User: The target is a CinA C-terminal domain-containing protein from Chloroflexota.

Target sequence: MEQKILAEKVARLLAGRKWILGTVECGVKGVVSHQIFDTPHGPTVLGNSLIVDSVTEAIGLLDLPRSQFKKAGYFSLKAARAAAREGRTFLRANLCLVVWTPSDDDDSKERQSAHIALNTGSQALSRTIHYERSDEQATAQLIVQALDMMQQALSWS

Starting minibinder: MRRELLVAEVPASEIEEFIARIAERASGPALVYLDVPRSRRREVFLLLRDAVEEYRRRGYTGLNPILVSRDGGIYLVVYRRRRR

Folding the sequences together gives this model.
Amino acid sequence: MEQKILAEKVARLLAGRKWILGTVECGVKGVVSHQIFDTPHGPTVLGNSLIVDSVTEAIGLLDLPRSQFKKAGYFSLKAARAAAREGRTFLRANLCLVVWTPSDDDDSKERQSAHIALNTGSQALSRTIHYERSDEQATAQLIVQALDMMQQALSWS
Amino acid sequence: MRRELLVAEVPASEIEEFIARIAERASGPALVYLDVPRSRRREVFLLLRDAVEEYRRRGYTGLNPILVSRDGGIYLVVYRRRRR
């Protein structure tokens, strides 16, 4: 219920600006784009998306400069921010939202976190989400955090 | 959304005509699957992105290419917006 209300608000704000949302979603099977699509304004505001299994694949598809992530790694806030910036252009979006999750090969500590980033051209926001061991709750938390970040970016004027 | 239309390979030269057909004929929400070789997914996605952009500028909001890596292809989400 909270997710639906927040998604509807985000979609209304996008529609009011005549903005197109693009998403890059790694390891979460399109849950953010689905939440937006399933709103009255969703079909009007939801644009192009990349829904991939891993951050490595997203980096390849977006043609991000891999050398820039040698120290921080591909699962990093730096990479998520780059994906939001370059994804905005790649997807032809006004706002690009990125969900960045670790692979099964990552450290178990990293597996309990995710990065979320967005870029509107004039704003860049990012968060690292840490969660307890609960796959269902972790997915719900990621959705709410992504929607909240978009609401934050869209509400300021 | 679970519904799929298996579409045979669409040559790059035919993408704009394909988009026009879908834009005119769609009667409601649909999911169109494009079976694209892995080596061409980025190329075809970019062509689709550019082809549908003209329709979006004209206020048509029912065409959204989505690249999904697991299935090896591209889904085109189609939903019809009423014209004014």

Nothing here is measured; all structures and effects on binding are computed predictions.

The first design is L67F. Binder L67, in strand 2, forms backbone hydrogen bonds with target S49 and I51 and rests against L50 and L61. What does the mutation do to the interaction?

Reply: It is predicted to loosen it. F67 keeps those contacts and adds target V52, but binder R41 loses its salt bridge to target E57. The ring may be too bulky here. The starting binder remains the parent sequence.

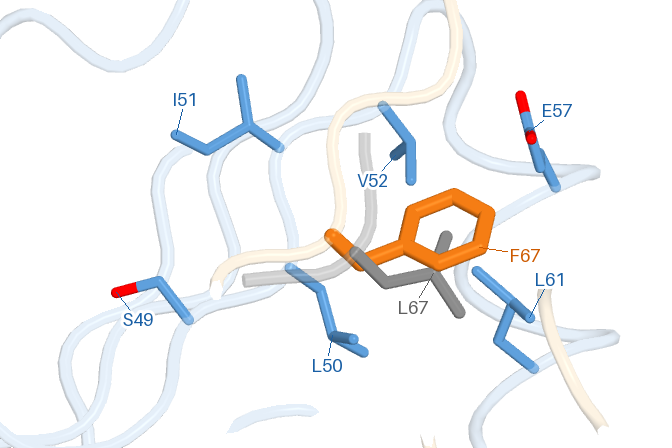
L67F, with the old side chain gray, the new one orange and target residues, including L50, V52 and L61, blue. The close-ups each come from a single predicted structure, whose polar contacts are dashed; the text goes by what most predictions agree on, which may be fewer bonds.

User: Binder R49, in helix 2, touches target N48, L91 and the like-charged R92, and hydrogen-bonds to the F90 backbone. Will R49L let the binder engage more strongly?

Reply: No, less strongly, by prediction. Leucine still meets target N48 and R92, but loses L91 and the bond to F90. Those losses probably outweigh any relief from charge repulsion.

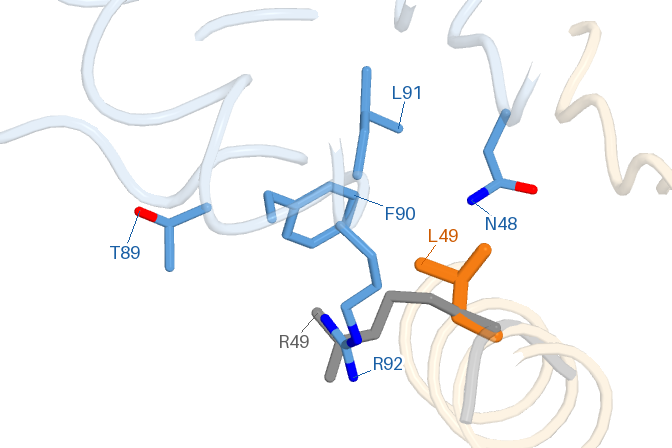
R49L beside target N48, F90, L91 and R92.

User: Binder S69, in a loop, hydrogen-bonds to target E57 and the I51 and D53 backbones, and touches V52. Binder Y79, in strand 3, lies against target F37 and P43. Rate S69R/Y79R: helps, hurts, or neutral?

Reply: It hurts predicted binding. R69 and R79 gain salt bridges to target E57 and D38, respectively, but the serine's backbone bonds disappear. A small residue may fit better at 69, though the two effects cannot be separated.

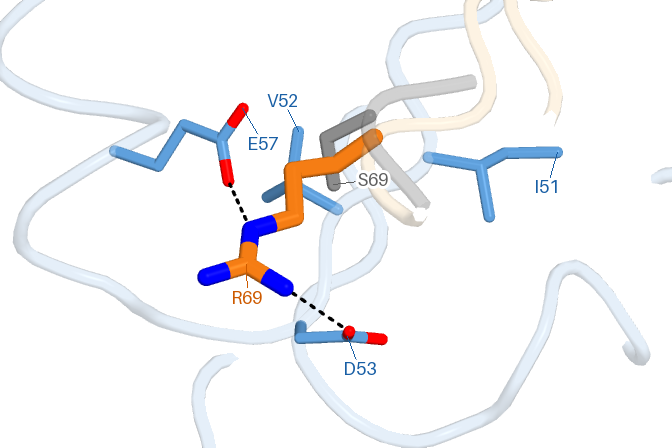
S69R beside target I51, V52, D53 and E57.

User: Back to binder R49, which lies against target N48, L91 and R92. Say what R49D does to the interaction.

Reply: The predicted interaction is far looser, and no reliable bound arrangement emerges. Aspartate complements the charge of target R92, but may be too short to replace the arginine's contacts.

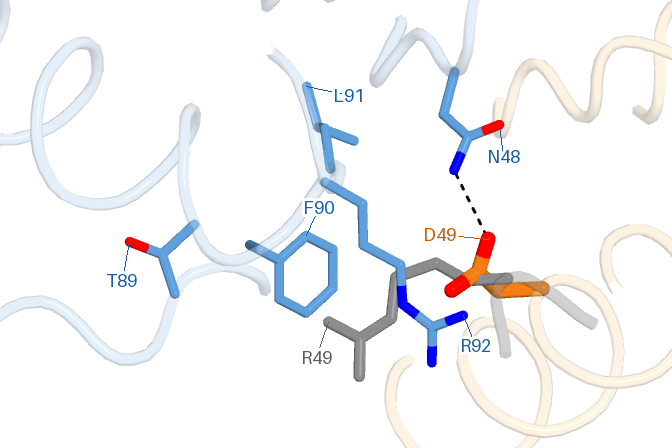
R49D with target N48, F90, L91 and R92.

User: Binder A20, in helix 1, has no steady target contact, while I66, in strand 2, touches target S49 and I51. Will A20E/I66Q strengthen engagement?

Reply: Yes, it is expected to, and this becomes the parent sequence. E20 makes no steady contact either, Q66 touches target I51, and binder R41 loses its salt bridge to target E57. These contacts do not explain the gain, and neither mutation can take the credit alone.

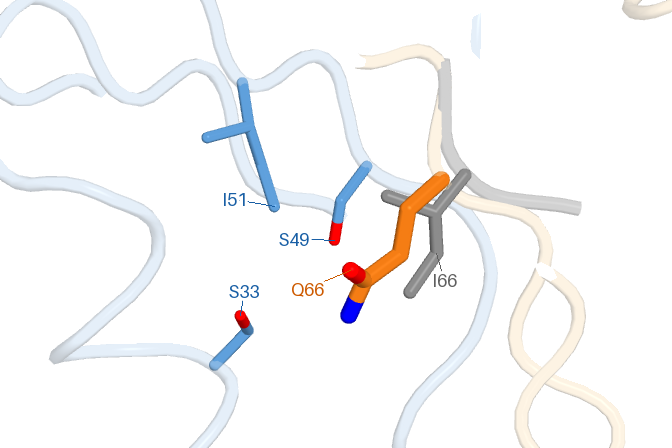
I66Q near target S33, S49 and I51.

User: Binder L67 and S69 bond to the target backbone at S49, I51 and D53, with the leucine against L50 and L61. Does L67A/S69R help, hurt or make no difference?

Reply: It hurts in the model. A67 only grazes target I51, and R69 only grazes I51 and E57. Binder R41 regains its salt bridge, but binder R70 loses one to target D53. Together, the mutations seem to undo the pairing with the target strand.

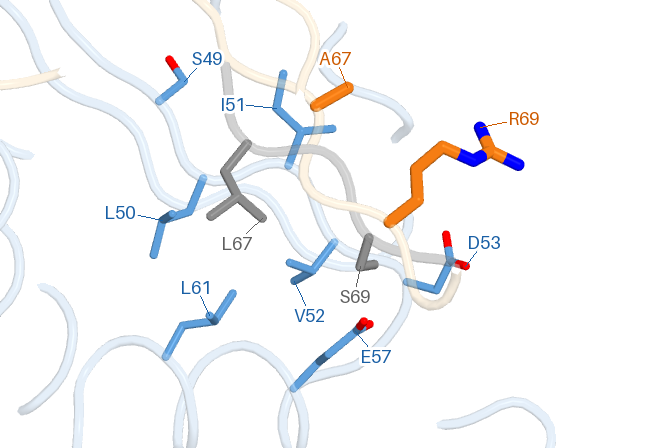
L67A/S69R along target S49 to D53, with E57 and L61.

User: Binder R56, in helix 2, touches target G47 and hydrogen-bonds to N48. What does R56Y do?

Reply: It loosens the modelled interaction. Y56 finds no steady contact. Binder M1 reaches target F37, but binder G62 and R70 lose their links to target P43 and D53. The rigid ring may be a poor substitute for a flexible polar chain beside this loop.

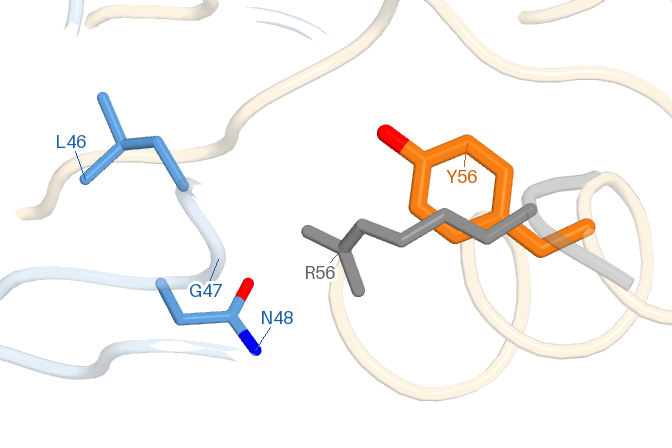
R56Y near target L46, G47 and N48.

User: Binder R42, also in helix 2, touches target L61 and hydrogen-bonds to its backbone. Will R42L make the binder engage more strongly?

Reply: No, weaker engagement is predicted. L42 rests on target F90 instead, and binder R56 loses its bond to target N48. Leucine's side chain cannot donate a hydrogen bond to L61, which probably matters.

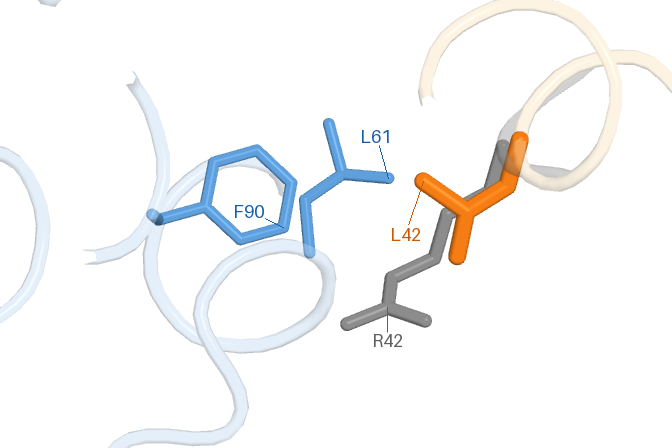
R42L with target L61 and F90.

User: Binder P65, in strand 2, touches target N48 and pairs with the S49 backbone, while binder R56 contacts target G47 and N48. How does R56T/P65D rate?

Reply: It hurts predicted binding severely, leaving no dependable pose to inspect. A charge beside the paired backbones could be costly, but so could shortening residue 56.

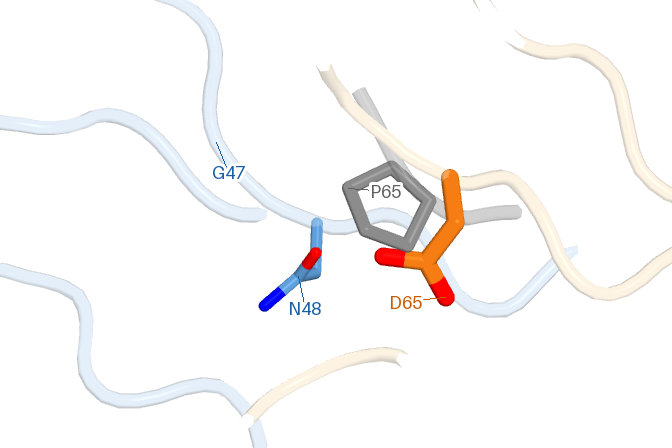
P65D beside target G47 and N48.

User: Say what P65A does, replacing that same proline next to target N48 and S49.

Reply: It tightens the predicted interaction and joins the parent sequence. A65 keeps the pairing with target S49 and adds a backbone hydrogen bond to N48. Alanine has the backbone NH that proline lacks, and supplies it without aspartate's charge, which may explain the gain. Binder R56 loses its own bond to N48, so that bond appears dispensable here.

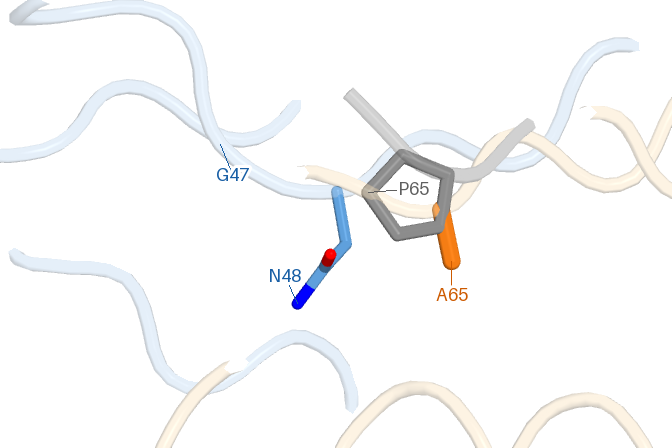
P65A beside target G47 and N48.

User: Binder R49 now bonds to the target F90 backbone and touches L91 and R92. Will R49E give stronger engagement?

Reply: No, it is predicted to engage about as strongly, so the parent sequence keeps arginine. E49 forms a salt bridge with target R92, hydrogen-bonds to N48 and touches L91. However, the F90 bond goes, and binder E53 stops packing against R92. Glutamate, longer than aspartate, seems to reach far enough for an even trade.

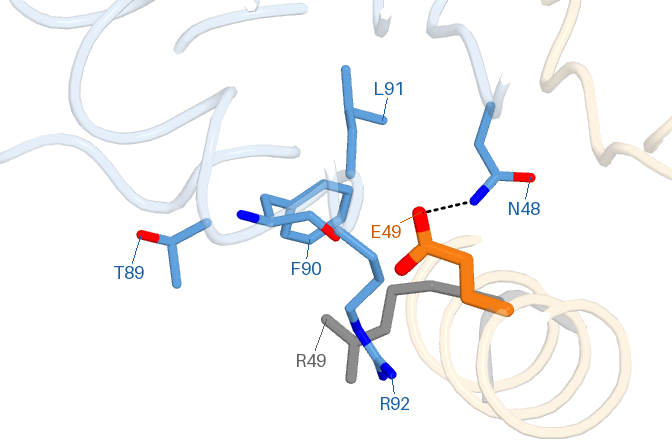
R49E among target N48, F90, L91 and R92.

User: And R49K, replacing the same arginine beside target F90, L91 and R92: helps, hurts, or neutral?

Reply: It hurts greatly in the prediction. Lysine touches target N48, F90 and L91 but lacks the hydrogen bond to F90. It probably keeps the repulsion from R92 without that compensation.

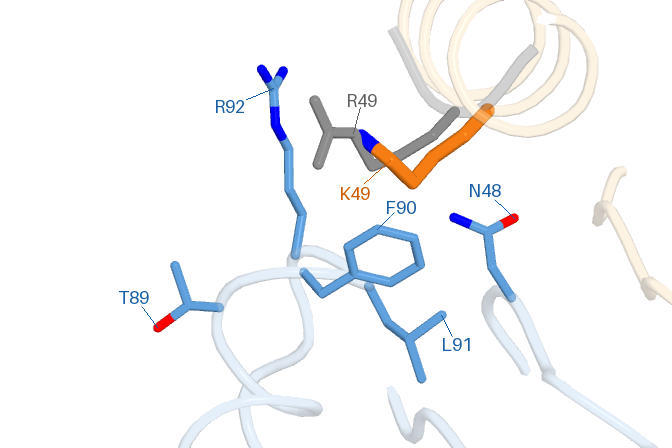
R49K among target N48, F90, L91 and R92.

User: Binder Y55, in helix 2, has no steady target contact, and V77, in strand 3, touches target F37. What does Y55L/V77R do to the interaction?

Reply: It tightens the computed interaction, and both mutations enter the parent sequence. L55 still has no steady contact and R77 lies against F37, while binder Q66 gains a hydrogen bond to target S33 and contact with I51. Arginine can pair well with an aromatic ring, but L55 might instead help by adjusting the binder's own packing.

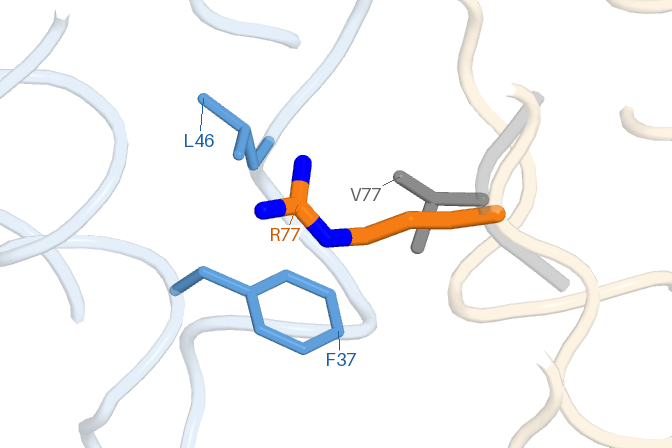
V77R near target F37 and L46.

User: Binder F45, in helix 2, nestles among target N48, L50, F90 and L91. Will F45Y let it engage more strongly?

Reply: No, far less strongly, according to the model. Y45 keeps the three hydrophobic partners but loses N48, and binder N64 loses its bond to the target L46 backbone. This nonpolar patch probably accommodates the added hydroxyl poorly.

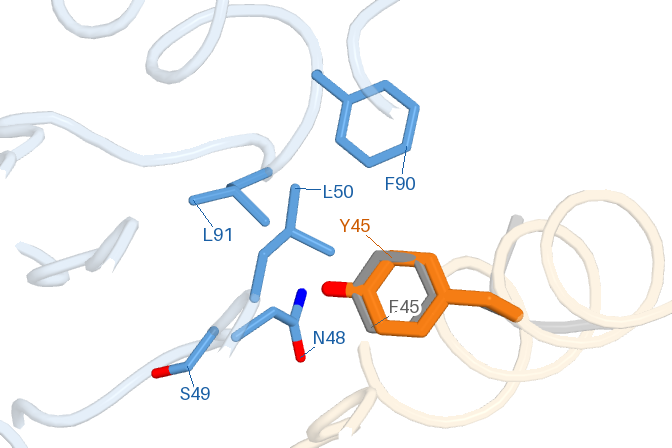
F45Y among target N48, L50, F90 and L91.

User: In the binder's loops, L63 brushes target L46 and R70 forms a salt bridge with target D53. Rate L63V/R70G.

Reply: Neutral for predicted binding, so the parent sequence stands. V63 still brushes L46, G70 makes only marginal contact with target D53 and E57, and binder R56 gains a bond to the target T44 backbone. The salt bridge either contributes little or has its loss offset.

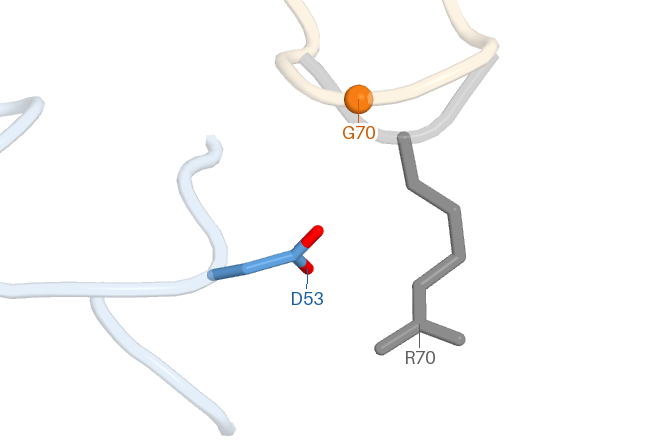
R70G beside target D53.

User: Binder E53, in helix 2, forms a salt bridge with target R92, and binder T61, in a loop, grazes target P43. Say what E53V/T61E does.

Reply: Nothing notable; the predicted interaction holds, and the parent sequence is unchanged. V53 touches R92 without the charge pairing, and E61 only skims target P43 and T44. Binder D50 also pairs with R92, which may make E53's charge expendable.

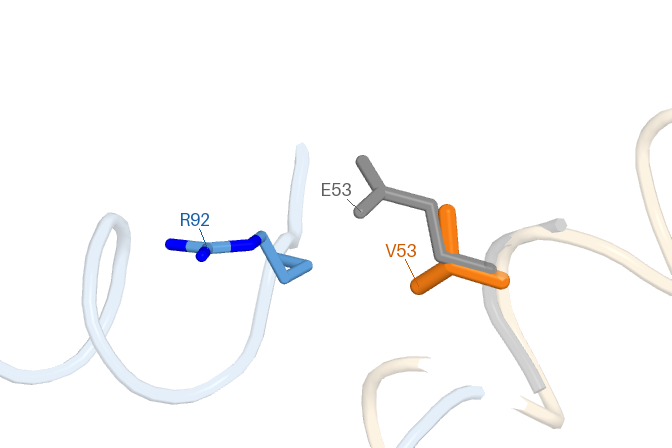
E53V beside target R92.

User: Binder L63 lightly touches target L46, and binder L67 pairs with target S49 and I51 while resting on L50 and L61. Will L63F/L67I strengthen engagement?

Reply: No, it is expected to weaken. F63 has no steady contact, and I67 retains only the backbone bond to S49. Binder G62 and Q66 also lose their bonds to target P43 and S33. Isoleucine's branching near the backbone may spoil the fit, though F63 could contribute.

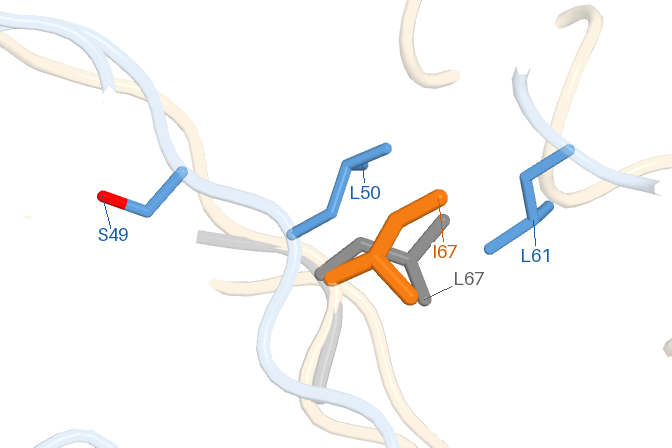
L67I with target S49, L50 and L61.

User: Which design comes out best overall, and what does this target want from a binder?

Reply: The best carries A20E/Y55L/P65A/I66Q/V77R. It is predicted to bind far better than the start, with a confidently modelled interface.

Final sequence: MRRELLVAEVPASEIEEFIERIAERASGPALVYLDVPRSRRREVFLLLRDAVEELRRRGYTGLNAQLVSRDGGIYLRVYRRRRR

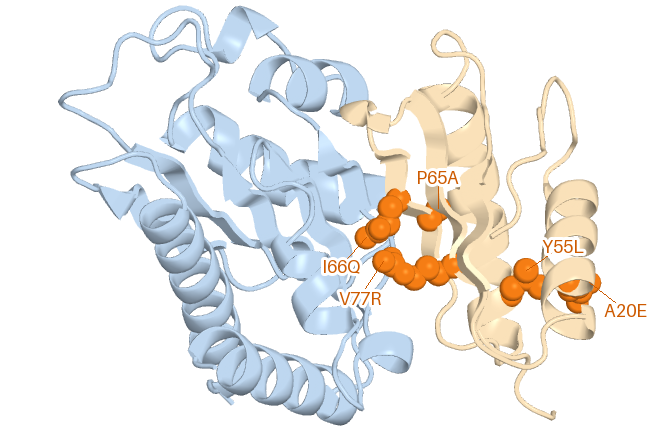
The final complex, with the target pale blue, the binder pale orange and side chains that differ from the start as orange spheres.

The predictions favor a binder strand that pairs with the target backbone at S49 and I51. Alanine beats proline at binder position 65, probably by freeing a backbone donor. Leucine is preferred at 67, against target L50 and L61: phenylalanine fares worse, as do paired mutations containing alanine or isoleucine. Small, polar S69 is best kept, since both designs with arginine there lose ground, although each carries another mutation.

On binder helix 2, they favor nonpolar F45 against target L50, F90 and L91, R42 bonding to the target L61 backbone, and arginine over tyrosine at 56. Position 49 appears to need a long side chain that hydrogen-bonds to the target, with arginine and glutamate about equal. Binder Q66 near target S33 and R77 against target F37 both belong to improved designs, though neither is tested alone. The salt bridges from binder E53 and R70 seem more negotiable.

The changes to avoid most, given their large predicted losses, are tyrosine at 45, aspartate or lysine at 49, and the R56T/P65D combination.